The binding site on transcription elongation factor GreA poses a mixed chemical problem: aromatic and aliphatic side chains lie beside acidic residues, an arginine and exposed loop backbone. A binder has to cover the nonpolar surface while offering partners to the polar groups it shields from water. All structures and outcomes described here are computed, and none has been tested experimentally.

Target sequence: MTATSENVAWLTQDAYDRLKQELEHLMGPARLEIAKRIEEARAEGDLSENGGYHAAKEEQGKQEARIHQLQQLLQRAQVGDPPDDGVVEPGMIVEIRFEGDDDVERFLLGSRELASLDNSVDLDVYSLKSPLGAAISGKKVGDTASYQAPNGSTITVEVVSAKPYGA

Starting minibinder, 79 residues: SKKRKNFLRRFYLRAVYSENGPLKLSEEQKKIFVEFFNEMMEAIKADDEKKQYEVYDKYSKKLDPAVMEEFYKFFFEEQ

Computed backbone of the complex, before any changes:
């Protein structure tokens, strides 16, 4: 029931499915296509000066590195959608308002791994280790939270919204 | 103003803590950005616009030009 967050990559179901689909594509069709390009380049002769061969090999290396990253991430993944109960948790899109500001700041509270590997995320991502993420974790919509600015002053925010990502 | 203080706070979060943001400071530049934040916050609190420009000019030479151009555009021009 209880797992430590240190060894687990938390993903929404939607993020997991998208990353798994990418992995399957890279391991199947993409791998075959790059192998074909390499073989076609070899047929042109002197490989030491073949720009097409070297470009294809570079792309193959990038694809294989991405495959490895996805395999490692998905192997450690724990998939879950946080409940839509207004409590701030990892996997949520959160809106806050700085004290005295009419505008909201909208972001994903998530892991560094999700932020690094899921290219579909177009919001800023802050982890639980960031000052803001730590301060708002576990708060409810309507609560205020405070954290220290670099100059030692207190920054206060109100939690305006917390909704599961992908919901 | 209050809006400038909050802009600086948001910009700092994005520059230093965003896991996927376009503002990419090295670890050394993040430390310099903290110095910039502290001096700029004091200038904003003093309502001293000349000092705000002076602080900007001082740090624009030390930090990533793209980051500082974005700061200038939205802090000074978009207010």
């Amino acid at each position: 029931m209880t797992a430590t967050s240190e060894n687990v990559a938390w993903l929404t179901q939607d993020a997991y499915d998208r990353l798994k689909q990418e992995l399957e594509h890279l391991m199947g069709p993409a791998r075959l296509e790059i192998a074909k390009r390499i073989e076609e380049a070899r047929a042109e002769g002197d490989l030491s000066e073949n720009g097409g061969y070297h470009a294809a090999k570079e792309e193959q290396g990038k694809q294989e590195a991405r495959i490895h990253q996805l395999q490692q991430l998905l192997q450690r993944a724990q998939v879950g959608d946080p409940p839509d109960d207004g409590v701030v948790e990892p996997g949520m899109i959160v809106e806050i308002r700085f004290e005295g500001d009419d505008d909201v700041e909208r972001f994903l509270l998530g892991s560094r791994e999700l932020a690094s590997l899921d290219n579909s995320v177009d919001l800023d991502v802050y982890s639980l280790k960031s000052p803001l993420g730590a301060a708002i974790s576990g708060k409810k919509v309507g609560d205020t939270a405070s954290y220290q600015a670099p100059n030692g002053s207190t920054i206060t925010v109100e939690v305006v919204s917390a909704k599961p990502y992908g919901a | 103003s209050k809006k400038r203080k909050n802009f600086l706070r948001r910009f700092y979060l994005r520059a230093v803590y965003s896991e996927n943001g376009p503002l990419k400071l090295s670890e050394e530049q993040k430390k310099i950005f903290v110095e910039f934040f502290n001096e700029m916050m004091e200038a904003i609190k003093a309502d001293d616009e000349k000092k705000q420009y002076e602080v900007y000019d001082k740090y624009s030479k030390k930090l990533d030009p793209a980051v500082m151009e974005e700061f200038y555009k939205f802090f000074f021009e978009e207010q």

Initially, the binder's first helix lies across target F98, Y126, L132 and I155. The following loop runs along target L123 to V125, and the second helix meets target A149 to N151. Each variant introduces substitutions into the working design, the best binder up to that point.

## Variant 1

With R to H at position 9, L to F at position 13 and S to A at position 18, the binder is predicted to grip GreA more loosely than the starting design. Originally, R9 rests on target I155, L13 lies against Y126 and L132, and S18 hydrogen-bonds to D124. Alanine lacks serine's hydroxyl, but no reliable complex emerges to show which substitution matters.

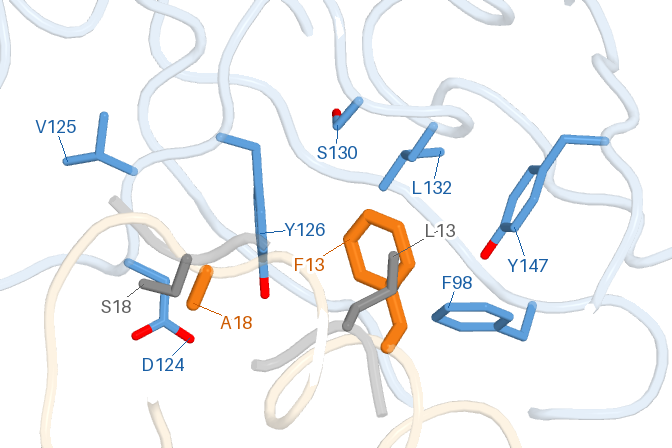
L to F at position 13 and S to A at position 18 near target D124, Y126 and L132, with old side chains gray, new ones orange and target residues blue. Each close-up shows one of several predicted models, with close polar atoms joined by dashes; the description keeps to bonds found in a majority of the models.

## Variant 2

The mutant carrying R to K at position 14, N to A at position 20 and E to L at position 42 is expected to bind less avidly than the working design. K14 still meets target D124, and position 42 gives up only a marginal contact. A20 loses the hydrogen bonds to the backbone of target L123 and V125, while binder Y17 leaves target Y126. Either loss could contribute.

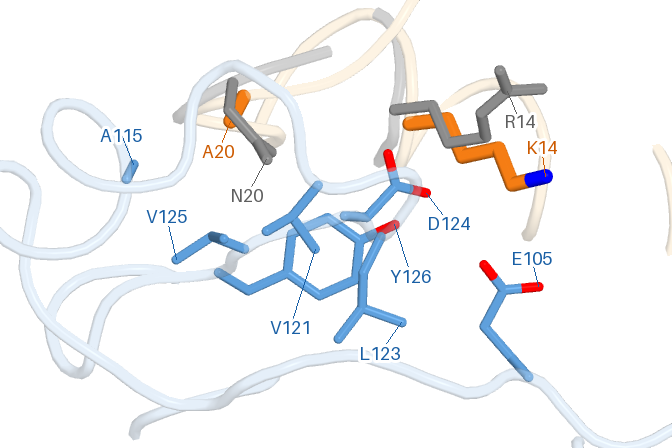
N to A at position 20 and R to K at position 14 beside target L123 to Y126.

## Variant 3

For N to L at position 6 and S to N at position 18, predicted affinity improves, and both enter the working design. N18 keeps the hydrogen bond to target D124 and also reaches the backbone of V125. Binder N20 releases that backbone and bonds to target R112, while position 6 moves from target F98 to D101. The longer amide at position 18 may bridge the target loop better, though its effect is not isolated.

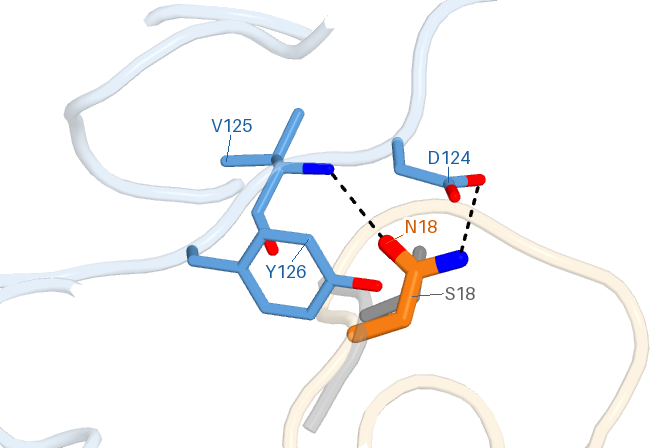
S to N at position 18 with target D124, V125 and Y126.

## Variant 4

Once L to V at position 13, Y to L at position 17 and E to T at position 19 are made, the predicted grip is far looser. In the working design, L13 and Y17 together cover target Y126 and S130 to L132, and E19 hydrogen-bonds to target S127. Shortening all three may leave this surface poorly covered, but the variant cannot be placed with confidence.

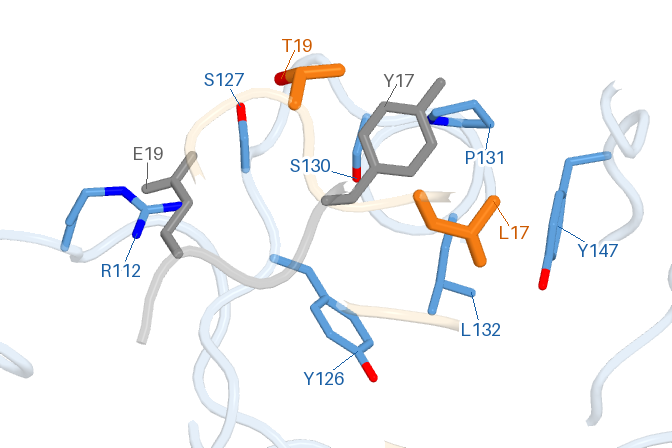
Y to L at position 17 and E to T at position 19 near target Y126, S127 and P131.

## Variant 5

The mutant with R to H at position 10 and N to Q at position 18 is expected to bind far less avidly. Its binding geometry is unresolved. Histidine, shorter and mostly neutral, is unlikely to reproduce R10's salt bridges to target D101 and E105, and glutamine may overshoot the bonds that N18 makes to target D124 and V125.

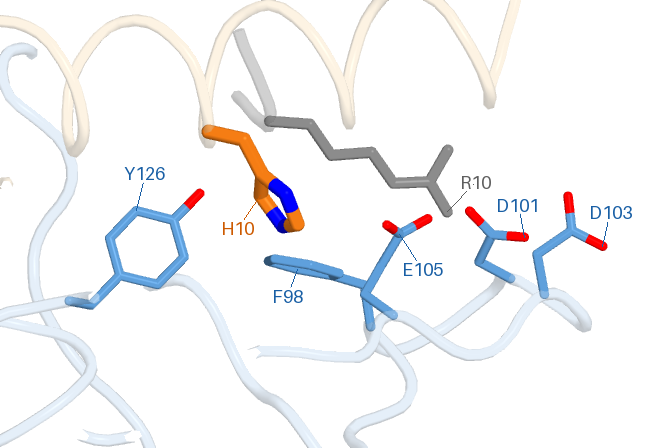
R to H at position 10 near target F98, D101 and E105.

## Variant 6

For R to H at position 10, R to A at position 14 and E to W at position 19, computed affinity declines sharply. The first helix loses positive side chains that faced target D101, E105 and D124, while the loop acquires a bulky indole beside target V125. Charge and crowding are both plausible causes, with no dependable structure to separate them.

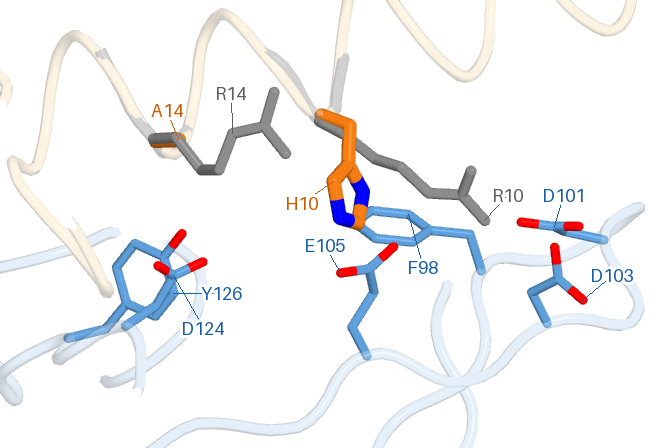
R to H at position 10 and R to A at position 14, overlaid on the earlier pose, near target D101, E105 and D124.

## Variant 7

After L to Q at position 6 and E to H at position 19, the binder is predicted to hold GreA far more loosely. Q6 stays against target D101. H19 retains the main-chain bond to target V125 and touches R112, Y126 and S127, but no longer hydrogen-bonds to S127. Binder N20 also loses its bond to target R112. These modest changes do not readily explain so large a decline.

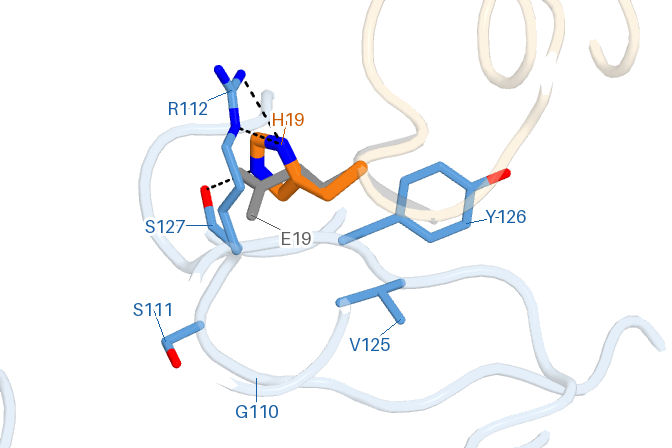
E to H at position 19 among target R112, V125, Y126 and S127.

## Variant 8

The mutant combining N to V at position 18 with N to L at position 20 is modelled as binding far less avidly. In the working design, these asparagines bond to target R112, D124 and the backbone of L123 and V125. Hydrocarbon side chains cannot do so, which may be why no convincing complex is found.

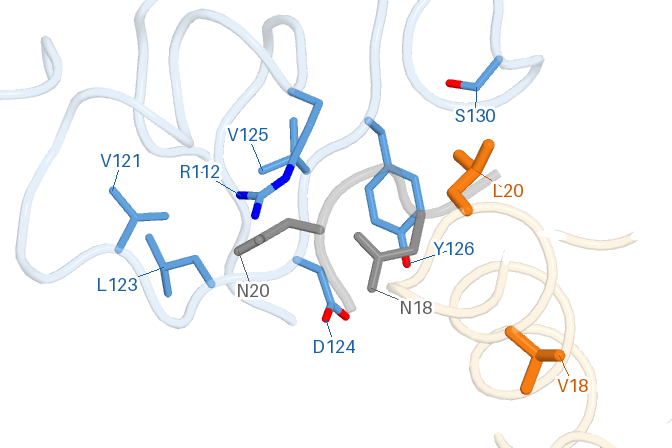
N to L at position 20 and N to V at position 18, overlaid on the earlier pose, near target R112 and L123 to V125.

## Variant 9

With L to V at position 13, E to D at position 19 and M to L at position 41, predicted affinity falls steeply. M41 only grazed target N151, so the other positions are likelier causes. Aspartate keeps the charge but may fall short of target S127, and branched valine may sit awkwardly against target Y126 and L132. The variant's placement is too uncertain to confirm either.

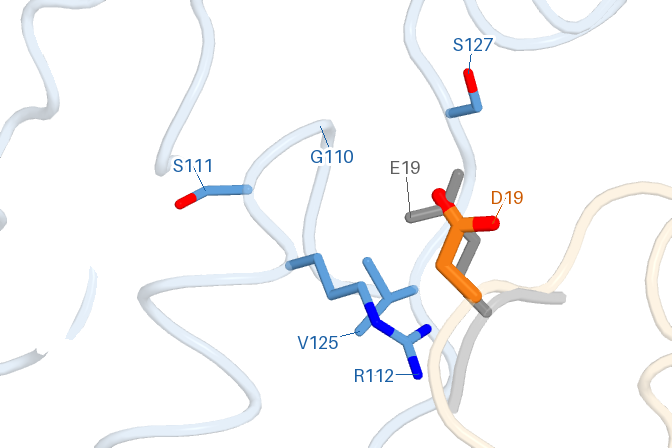
E to D at position 19 near target R112, V125 and S127.

## Variant 10

Once L to Y at position 6 and E to N at position 19 are introduced, the expected grip is far weaker. A large ring replaces the leucine beside target D101, and a shorter, neutral amide replaces the glutamate that reached target S127. No trustworthy arrangement results, leaving the cause open.

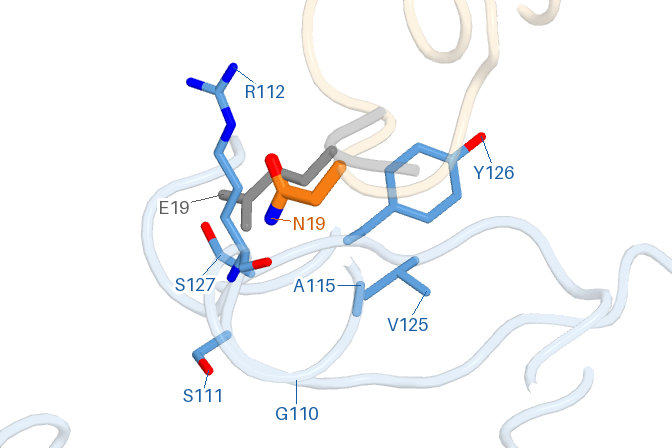
E to N at position 19 near target R112, V125 and S127.

## Variant 11

The mutant bearing R to Y at position 9 and L to F at position 13 is predicted to bind less avidly. Both rings extend their positions' contacts, Y9 to target A149 and F13 to target P131 and Y147, and binder R14 gains a salt bridge to D124. However, binder E19 and N20 lose their bonds to target S127 and R112, and binder V34 leaves P150. Added bulk on the helix may disturb the fit elsewhere.

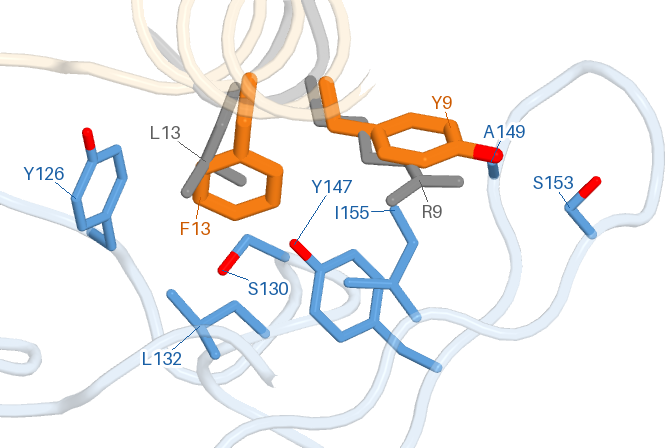
L to F at position 13 and R to Y at position 9 near target Y126, L132, Y147, A149 and I155.

## Variant 12

For L to F at position 6, E to Y at position 19 and K to I at position 45, computed affinity declines. Neither F6 nor I45 keeps a persistent contact. Y19 abandons target V125 and S127 for P150, and binder N20 loses its bond to target R112, suggesting that the loop's pairing with the target is disrupted.

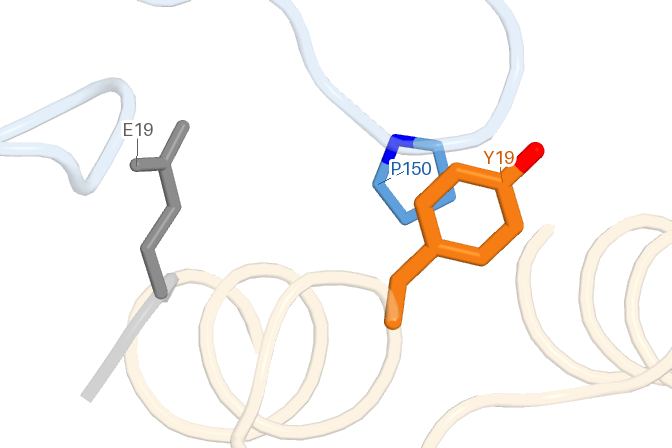
E to Y at position 19 with target P150, the earlier binder overlaid on the new pose.

## Variant 13

With F to Y at position 37 and K to E at position 45, the binder is predicted to grip more tightly, and both substitutions are carried forward. Y37 covers target A149, P150 and N151 just as phenylalanine did. E45 loses a faint contact with N151, and binder N20 no longer bonds to target R112, so that bond appears dispensable. The contacts do not account for the gain.

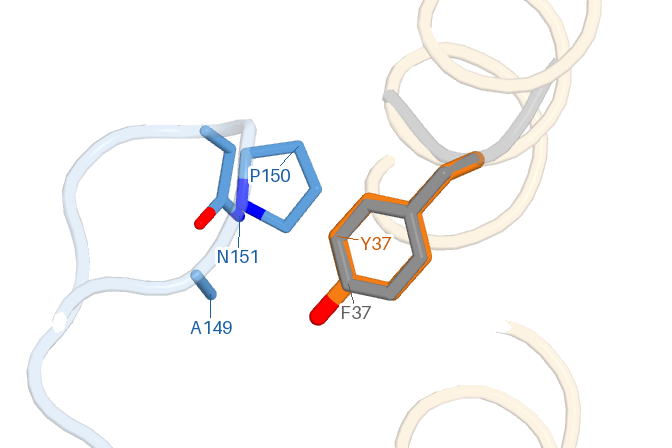
F to Y at position 37 against target A149, P150 and N151.

## Variant 14

The mutant with K to R at position 2, R to K at position 10 and E to S at position 77 is expected to bind more avidly and becomes the working design. K10 preserves the contact with target F98 and the salt bridges to D101 and E105, as suits a flexible chain with a positive tip. R2 just brushes target G100, and S77 makes no lasting contact. The source of the improvement is unclear.

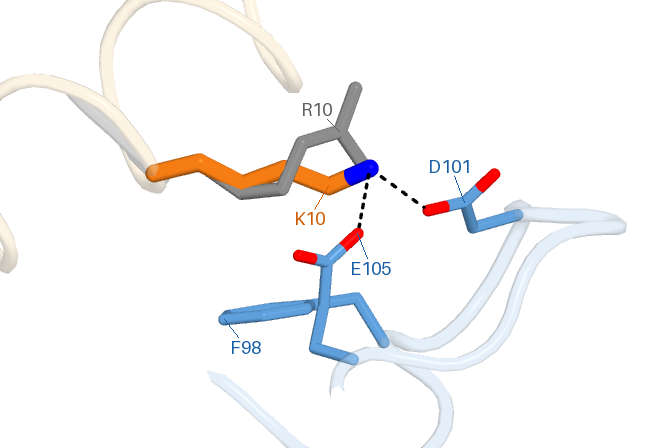
R to K at position 10 with target F98, D101 and E105.

## Variant 15

For L to A at position 13 and E to L at position 19, predicted affinity is essentially unchanged, and the working design is retained. A13 scarcely reaches target Y126 and L132, but binder Y17 shifts from Y126 onto L132 and Y147 and gains a main-chain bond to S127, perhaps compensating. L19 gives up glutamate's hydrogen bonds to target R112 and S127, yet lies against S111, V125 and S127 and keeps the main-chain bond to V125.

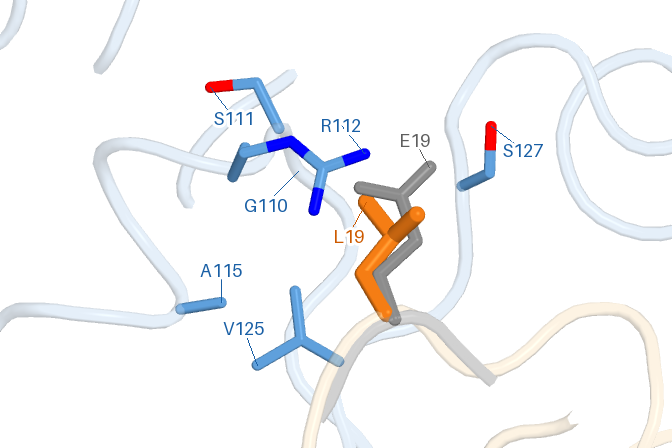
E to L at position 19 among target S111, V125 and S127.

## Variant 16

Once Y to D at position 12 and Y to N at position 37 are made, the modelled grip is far looser. Both tyrosines lay against target P150. D12 still touches it, whereas N37 loses hold of target A149 to N151. Aromatic faces pair well with proline rings, so small polar replacements probably leave this loop poorly covered.

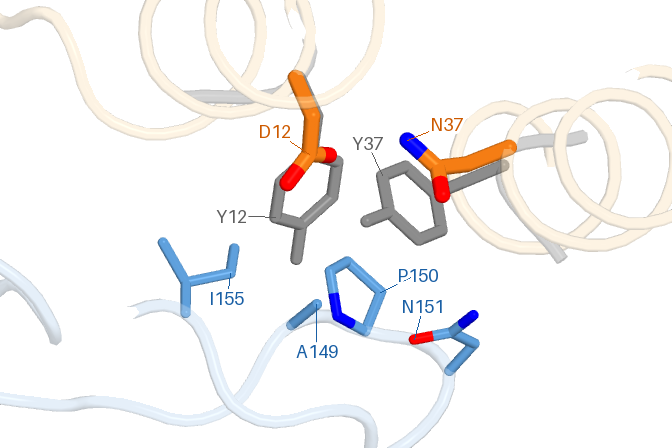
Y to N at position 37 and Y to D at position 12 near target A149, P150 and N151.

## Variant 17

The mutant carrying L to N at position 6, N to D at position 18 and N to G at position 20 is predicted to bind less avidly. D18 leaves target D124 and V125 for a salt bridge with R112, possibly repelled by D124, and G20 loses the bond to the L123 backbone. The binder shifts, separating its K10 from target D101. New bonds, including binder N6 to D101 and R14 to D124, apparently do not compensate.

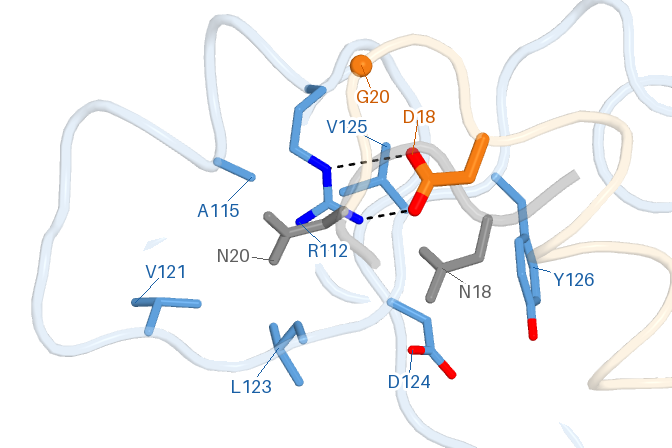
N to D at position 18 and N to G at position 20 near target R112 and L123 to V125.

## The resulting design

The best design is variant 14, predicted to bind far more strongly than the start. It carries R2, L6, K10, N18, Y37, E45 and S77.

Final sequence: SRKRKLFLRKFYLRAVYNENGPLKLSEEQKKIFVEFYNEMMEAIEADDEKKQYEVYDKYSKKLDPAVMEEFYKFFFSEQ

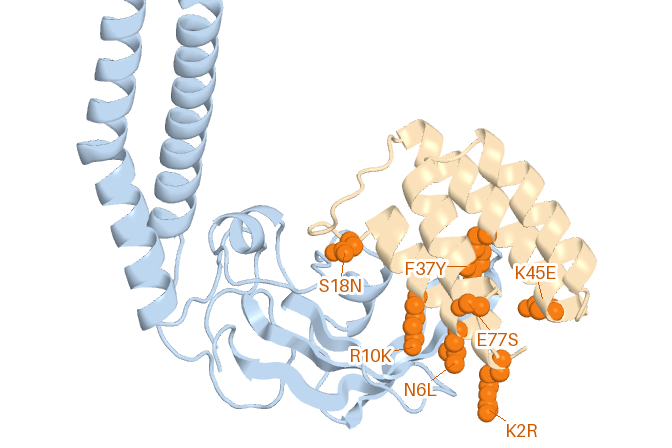
The final complex, with the target pale blue, the binder pale orange and side chains that differ from the start as orange spheres.

Because every variant combines substitutions, the preferences at individual positions are inferences. On the binder's first helix, the predictions favor lysine or arginine at position 10, lying over target F98 and pairing with D101 and E105. They favor L13 and Y17 over the target's Y126, P131 and L132 patch, although alanine at position 13 is tolerated alongside leucine at 19. In the binder's loop, they favor asparagines at positions 18 and 20 for hydrogen bonding to target L123 to V125, with glutamate or leucine at 19 and its backbone paired to V125. Around target P150, they favor aromatic rings at positions 12 and 37.

The predictions disfavor designs with histidine at position 10, valine or phenylalanine at 13, nonpolar or acidic replacements for the loop asparagines, aromatic or short polar side chains at 19, or small polar residues at 12 and 37. Larger side chains that add local contact bring no predicted benefit when the loop loses hydrogen bonds in exchange.